Interviewer: The target is the AbiEi antitoxin C-terminal domain-containing protein from Mycobacterium.

Target sequence: MVRSGEPFVGGEALALGLVNRHQLRTRYRAVFPNVYLPRRSDPTLEQRIAAAWLWSDRQGVIAGTAAAAVHGTKWIDADIAVELVYSNAHPPPGVLTRRDVLLDGEVMKVAGRAVTTPERTAFDIGRREERRLAVARLDALARASGFKVDDAASLALRHPGVRGLRRLEDVLDLVDAGAESPRETYLRLLLIDAGLLRPQTQIPVVTADTTYYLDMGWEGCLVAVE

Starting minibinder: ETKKFLITDLESGFPYNLLIVDEKNGNVFLYLLNIETKVLAIRSFLYPAESEEEMDKKDEYFVKVAKEMVQEDVKKVRAARQ

Predicted structure:
């Protein structure tokens, strides 16, 4: 019996007697060639990632925004294409394959599936995505995974000449793990672009003069601060 | 919703605390405190927004107003030091 909610390879389940052809046709649908989920449910991003990995005969490396999701990154749309580093040039709709070079230390396992490390994931997102979205995703990835900007920058030195390295440098300079949502990131970038420099996502160590104003009257005007 | 920022105007070098209070009814209050002079500026306006696109434009407007408030403060501080 096939476990509910997990994707499975149809040919494998038939061979093992876990389903018959009638059940496969009537209770399930192929979300990718020969990979099935329950017929009448919209798959979650997590289910689609697992399904895409199965589609790759378990050989693909989960990458990009899908890898960010595996690392616990929030604010990722459920309908993104699942990115795999995998040599197949003909992915089904909903899967994106890339023939990227993956160096030693850039791949790890999560729940038995190969996925790019947080640093490699940051490298791929930061060099490929539009600036505002890239920074928001890397802020969230840093919050979820603890990746360090310096580690992503060091990884980039091992990949001279790849597309988007200057974009990556710019994005990495803007990352702040203290941002708690994409909107906070976007406001921070607007303030930076306006010449008002780094907004802070945590209350800083307040000088004695600033604390005095907060205590005496500014608190009354800014009750929401407390 | 309340958002707090420690900002520095690059042109003048003056540091500020910026507080944005964005109420569900569309009322917005911006508080700008010059950390060095302790002068507080306040602006309020009505800006309802529901879609992500409207929210993006609202955020752009927040920053536009904040920049204007900073520029006004810088002029006042410079005039007072003459």
């Amino acid at each position: 019996m096939v476990r509910s909610g997990e994707p499975f390879v149809g040919g494998e389940a038939l061979a093992l007697g876990l389903v018959n052809r009638h059940q496969l046709r009537t209770r399930y649908r192929a979300v990718f060639p020969n990979v099935y989920l329950p017929r009448r449910s919209d798959p979650t991003l997590e289910q689609r990632i697992a399904a895409a990995w199965l589609w790759s005969d378990r050989q693909g490396v989960i990458a990009g925004t899908a890898a960010a999701a595996v690392h616990g990154t929030k604010w990722i749309d459920a309908d993104i294409a699942v990115e795999l580093v995998y040599s197949n040039a003909h992915p089904p709709p909903g899967v994106l394959t890339r023939r990227d070079v993956l160096l030693d230390g850039e791949v790890m396992k999560v729940a038995g599936r190969a996925v790019t490390t947080p640093e490699r994931t940051a490298f791929d997102i930061g060099r490929r995505e539009e600036r505002r979205l890239a920074v928001a995703r890397l802020d969230a990835l840093a919050r979820a995974s603890g990746f360090k900007v310096d580690d992503a920058a060091s990884l980039a030195l091992r990949h001279p000449g790849v597309r988007g390295l200057r974009r990556l440098e710019d994005v990495l300079d803007l990352v702040d793990a203290g941002a708690e949502s994409p909107r906070e990131t976007y406001l921070r970038l607007l303030l930076i672009d306006a010449g008002l420099l780094r907004p802070q996502t945590q209350i800083p160590v307040v000088t004695a003069d600033t604390t005095y104003y907060l205590d005496m009257g500014w608190e009354g005007c800014l009750v929401a601060v407390e | 919703e309340t958002k707090k920022f420690l900002i520095t105007d690059l042109e003048s070098g003056f540091p500020y605390n910026l507080l944005i209070v964005d109420e569900k009814n569309g009322n917005v209050f911006l508080y700008l405190l010059n950390i060095e002079t302790k002068v507080l500026a306040i602006r309020s306006f009505l800006y309802p927004a529901e879609s992500e696109e409207e929210m993006d434009k609202k955020d752009e407007y927040f920053v536009k107003v904040a920049k204007e408030m900073v520029q006004e403060d810088v002029k006042k501080v410079r005039a007072a030091r003459q």

All structures and binding effects here are computed rather than measured.

The first candidate changes the binder's tyrosine 31 to isoleucine. What happens?

Designer: Tyr31, on the third strand, rests against the target's Leu222. The predicted effect is strongly negative, so the starting design remains our reference, the best so far. No reliable pose emerges, leaving only the guess that a short, branched side chain cannot stand in for tyrosine here.

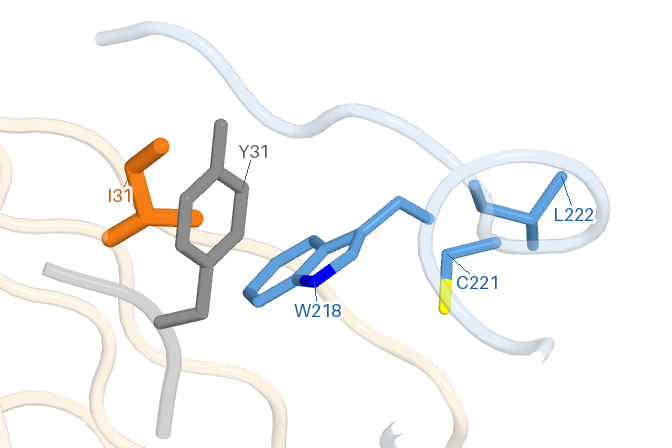
Tyrosine 31 to isoleucine, with the old side chain gray, the new one orange, and target Trp218, Cys221 and Leu222 blue. Each close-up shows one of several predicted models, with close polar atoms joined by dashes; a bond that most other predictions lack is treated as absent in the text.

Interviewer: What about phenylalanine 62 to isoleucine, in the binder's helix?

Designer: Phe62 only grazes the target's Arg183. The predicted effect is positive, and this becomes the reference. Ile62 makes equally faint contact, but the binder repositions and its Phe5 gains contact with target Arg188, so the benefit may be indirect.

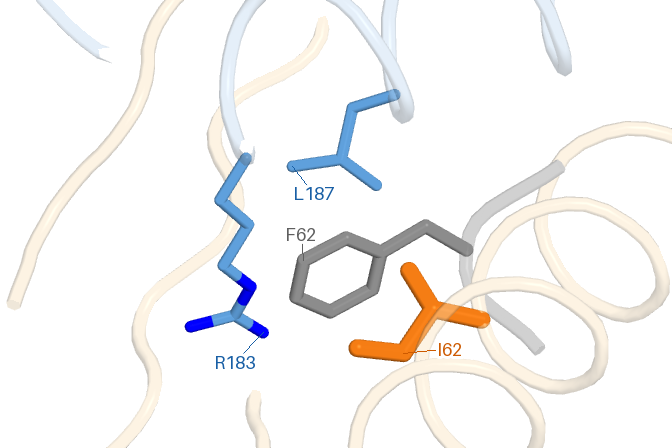
Phenylalanine 62 to isoleucine, with target Arg183 and Leu187.

Interviewer: And leucine 6 to valine together with leucine 33 to alanine?

Designer: Leu6, on the first strand, brushes target Leu197, while Leu33, on the third, lies against target Trp218. The pair is neutral in the prediction and is not kept. Val6 skims target Leu197 and Val205, and Ala33 has no lasting contact, suggesting that Leu33's packing is dispensable.

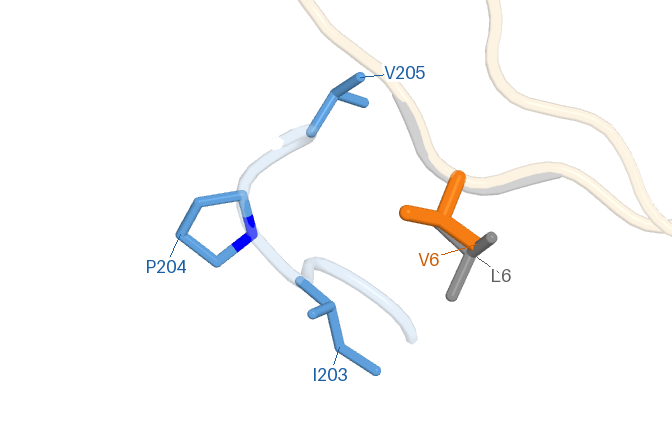
Leucine 6 to valine, with the old binder overlaid on the new pose near target Ile203, Pro204 and Val205.

Interviewer: How do tyrosine 31 to phenylalanine and isoleucine 35 to threonine fare together?

Designer: In this reference, Tyr31 lightly touches target Trp218, and the loop residue Ile35 leans on target Tyr213. A strongly negative predicted effect rules them out. Phe31 sits against Trp218, but Thr35 loses its hold. Either the missing tyrosine hydroxyl or the lost hydrophobic loop contact could be responsible.

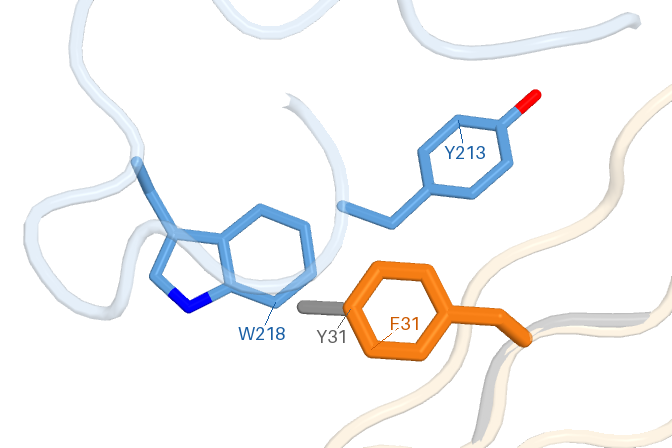
Tyrosine 31 to phenylalanine, with the old binder overlaid on the new pose near target Tyr213 and Trp218.

Interviewer: What does leucine 19 to lysine do?

Designer: Leu19, on the second strand, has no stable target contact in the reference. The predicted effect is positive, so Lys19 is carried forward. It has no stable partner either, and the contacts do not explain the gain.

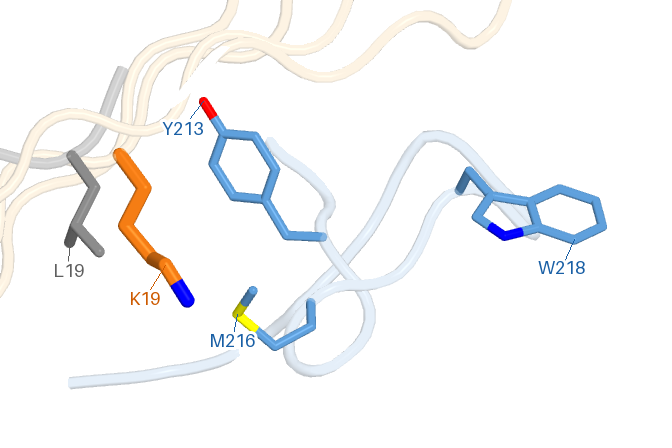
Leucine 19 to lysine, with target Tyr213, Met216 and Trp218.

Interviewer: And aspartate 22 to tyrosine, on the same strand?

Designer: Asp22 forms a salt bridge with target Arg183. The predicted effect is neutral, and the reference stands. Tyr22 merely brushes target Leu187, but the binder moves: its Lys3 and Ile20 meet Leu187, and its Glu52 pairs with Arg183. These gains may offset the lost bridge and lost packing by binder Asp9 and Asp59.

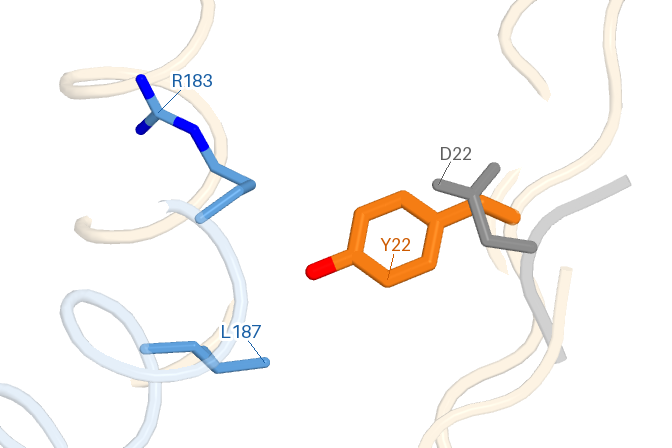
Aspartate 22 to tyrosine, with target Arg183 and Leu187.

Interviewer: What follows from aspartate 9 to leucine?

Designer: Asp9, on the first strand, lies against target Leu196. Here the predicted effect is negative, so aspartate stays. Leu9 still meets Leu196, but the binder settles differently, and its Leu10 loses a backbone hydrogen bond to target Gly195 and packing against Gly195 and Arg198. Disturbing that neighbor probably outweighs any hydrophobic gain.

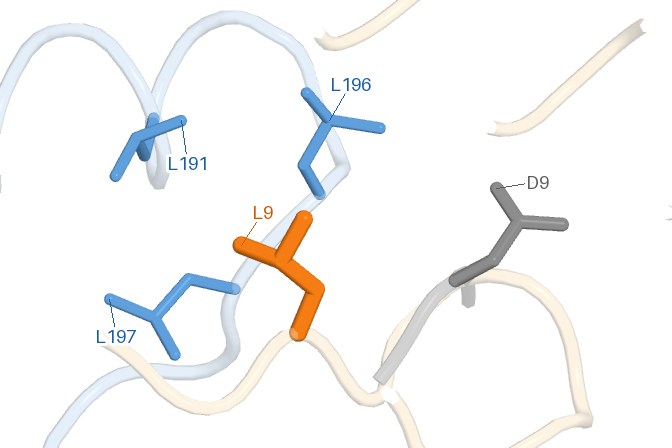
Aspartate 9 to leucine, with the old binder overlaid on the new pose near target Leu191, Leu196 and Leu197.

Interviewer: Suppose we combine lysine 3 to phenylalanine with threonine 8 to methionine?

Designer: Both are on the first strand, where Lys3 makes a salt bridge to target Glu184 and Thr8 a backbone hydrogen bond to target Leu196. Their predicted effect is positive, making this the reference. Phe3 lies across target Arg183, Glu184 and Leu187, while Met8 keeps the backbone bond. Binder Phe5, Asn17 and Lys19 gain contacts with target Glu184, Leu214 and Trp218, respectively. A ring may suit that target helix, since even charged side chains have nonpolar stems, but neither replacement can be credited alone.

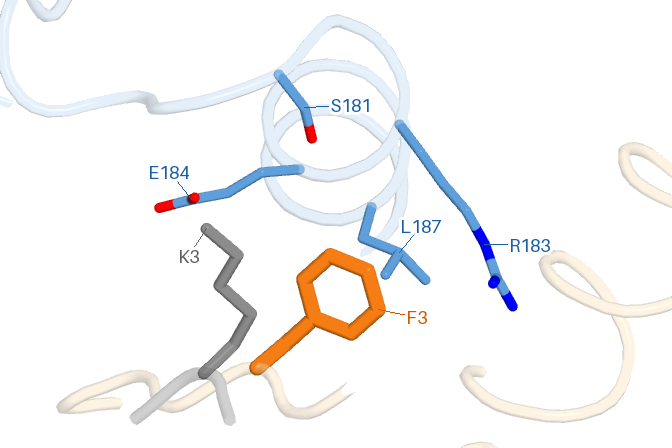
Lysine 3 to phenylalanine, with target Ser181, Arg183, Glu184 and Leu187.

Interviewer: How about leucine 33 to tyrosine?

Designer: Leu33 now touches target Gly217 and Cys221. The prediction is essentially unchanged, so leucine remains. Tyr33 reaches target Tyr213 while binder Ile35 loses it, which looks like an even trade.

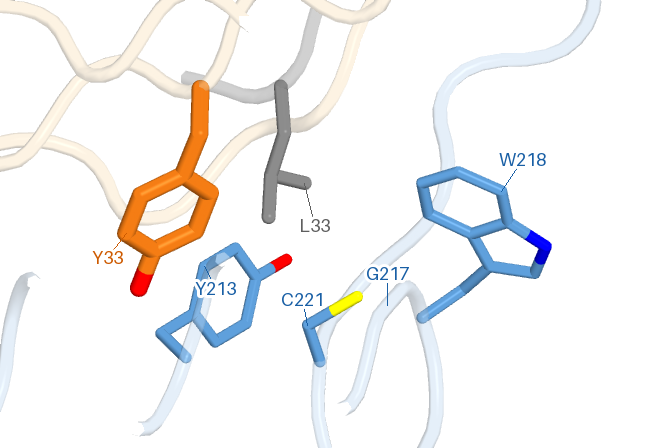
Leucine 33 to tyrosine, with target Tyr213, Gly217, Trp218 and Cys221.

Interviewer: And isoleucine 20 to tryptophan?

Designer: Ile20, on the second strand, presses against target Leu187. This candidate has a strongly negative predicted effect and is dropped. Trp20 keeps that contact, but binder Phe5 loses target Glu184, and binder Leu33 loses target Cys221. The bulky ring may disrupt the surrounding packing.

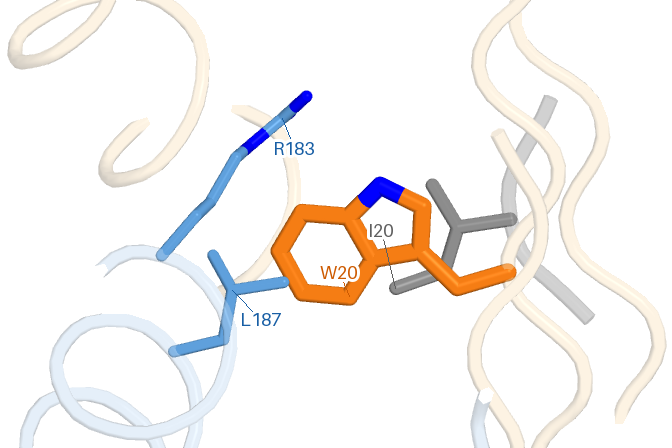
Isoleucine 20 to tryptophan, with target Arg183 and Leu187.

Interviewer: What comes of alanine 41 to methionine?

Designer: Ala41, on the fourth strand, just reaches target Ala224. With a neutral predicted effect, the replacement is not adopted. Met41 contacts Ala224 more fully, but binder Lys19 and Leu33 lose target Trp218 and Gly217, respectively, perhaps cancelling the gain.

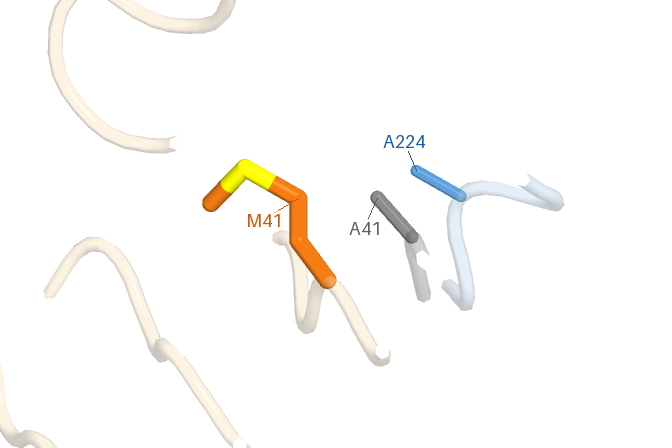
Alanine 41 to methionine, with target Ala224.

Interviewer: What about leucine 6 to asparagine plus methionine 8 to threonine?

Designer: Leu6 now rests on target Thr210, and Met8 bonds to the backbone of target Leu196. The predicted effect is neutral, leaving the reference in place. Asn6 has no persistent contact, and Thr8 only skims target Gly195, Leu196 and Leu197. This hints that Met8 is not essential, though the paired change prevents certainty.

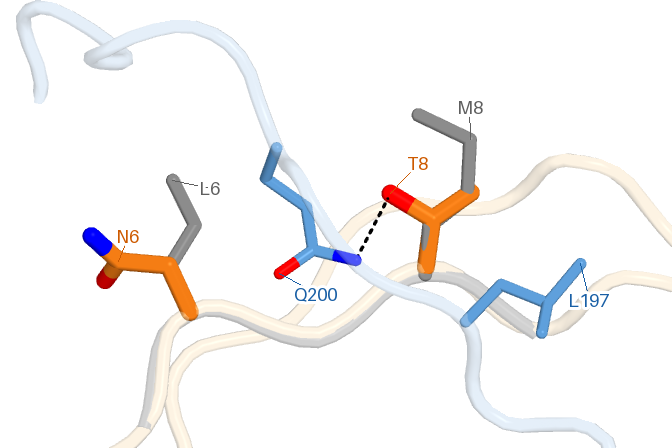
Methionine 8 to threonine and leucine 6 to asparagine, with the old binder overlaid on the new pose near target Leu197 and Gln200.

Interviewer: And leucine 6 to aspartate alone?

Designer: That removes the same leucine from target Thr210. Again the predicted effect is neutral, and nothing is carried forward. The binder shifts, Asp6 grazes target Leu197, and binder Lys19 and Leu33 lose their packing. Position 6 seems to tolerate even a charge.

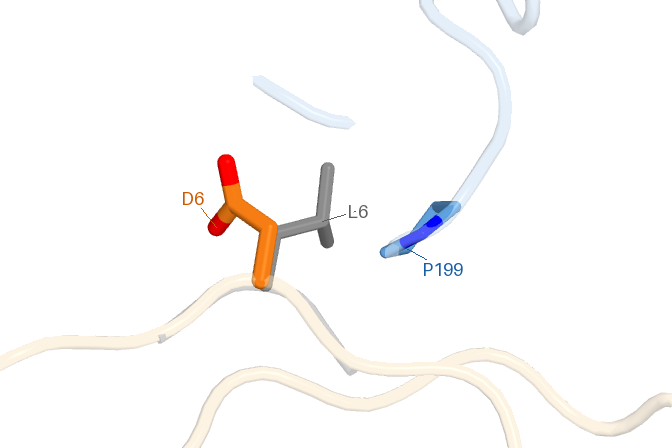
Leucine 6 to aspartate, with the old binder overlaid on the new pose near target Pro199.

Interviewer: How does valine 63 to methionine fare?

Designer: Val63, in the binder's helix, nestles against target Leu190 and Leu191. The predicted effect is large and negative, so valine stays. Met63 touches both leucines, but binder Ile7, Leu18 and Glu60 lose target Leu196, Leu191 and Leu190, respectively. The longer side chain probably props the surfaces apart.

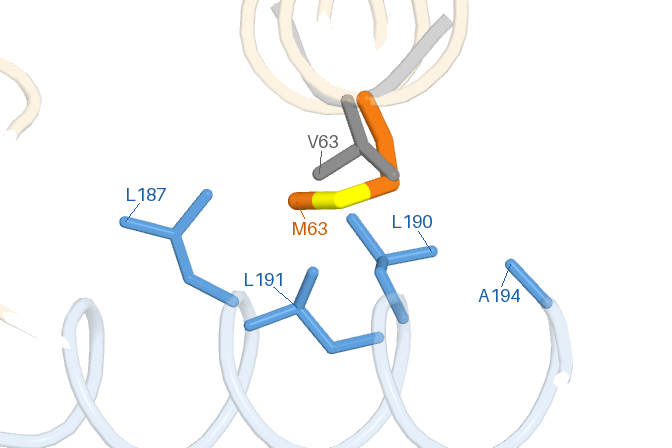
Valine 63 to methionine, with target Leu187, Leu190, Leu191 and Ala194.

Interviewer: What does leucine 6 to valine do by itself?

Designer: Compared with Leu6 against target Thr210, the predicted effect is neutral, and the reference holds. Val6 touches target Thr210, Tyr213 and Leu214, so extra contacts here apparently add little.

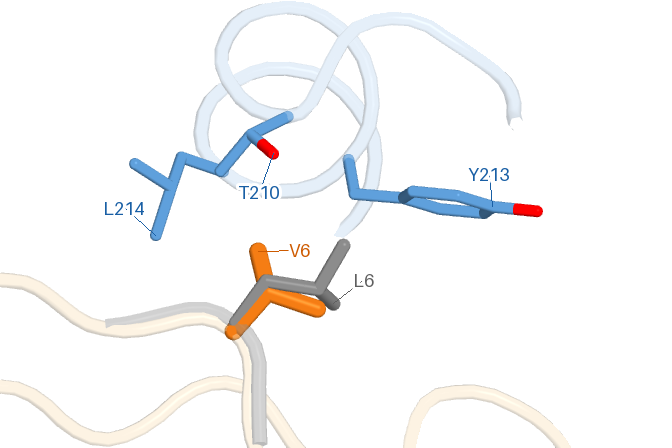
Leucine 6 to valine, with target Thr210, Tyr213 and Leu214.

Interviewer: And glutamate 52 to lysine?

Designer: Glu52, in the helix, has only glancing contact with target Arg132. Reversing the charge is predicted to be neutral, and glutamate is retained. Lys52 finds no regular partner, suggesting a peripheral position.

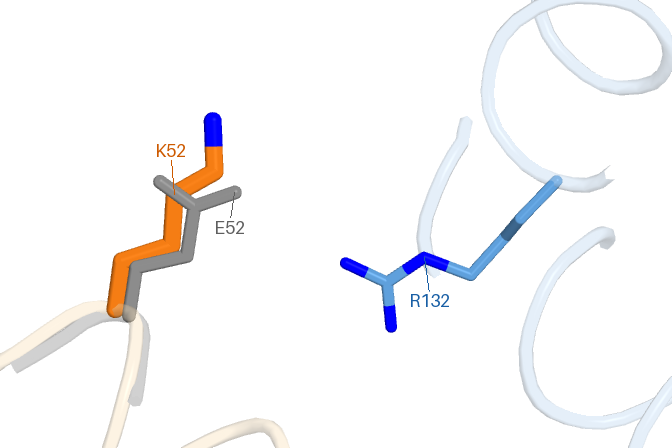
Glutamate 52 to lysine, with target Arg132.

Interviewer: Which candidate is best overall?

Designer: The one carrying Phe3, Met8, Lys19 and Ile62. Relative to the start, their combined predicted effect is strongly positive, and the interface is modelled with confidence.

Its sequence: ETFKFLIMDLESGFPYNLKIVDEKNGNVFLYLLNIETKVLAIRSFLYPAESEEEMDKKDEYIVKVAKEMVQEDVKKVRAARQ

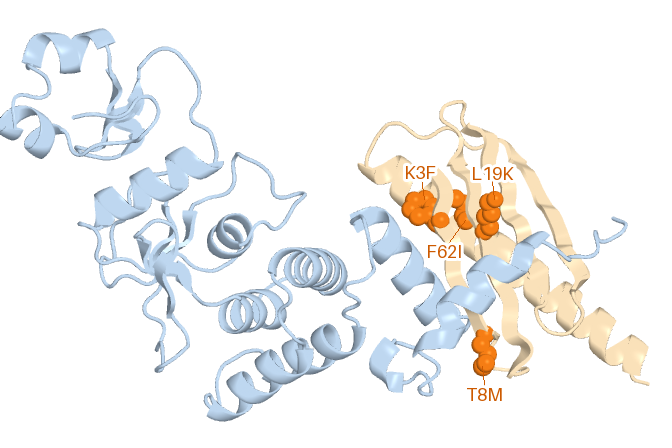
The final complex, with the target pale blue, the binder pale orange, and side chains that differ from the start as orange spheres.

Interviewer: What does this target want from a binder?

Designer: The predictions favor closely fitted hydrophobic coverage of target Leu187, Leu190, Leu191 and Leu196. The binder supplies aromatic Phe3 and Phe5 and aliphatic Ile7, Leu18, Ile20, Val63 and Val70, with isoleucine preferred over phenylalanine at nearby position 62.

Around that patch, binder residues 8 and 10 make backbone hydrogen bonds to target Leu196 and Gly195, as binder residues 38 and 40 do along target Leu222 to Ala224. The binder's acidic Glu1, Asp22 and Asp59 pair with target Arg183, although Asp22 is replaceable. Near target Trp218 and Tyr213, the predictions favor binder Lys19 and keeping Tyr31 with Ile35.

Binder positions 6, 33, 41 and 52 tolerate the replacements tried. The changes to avoid, as modelled, are extra bulk at 20 or 63, leucine at 9, isoleucine at 31, and phenylalanine at 31 combined with threonine at 35.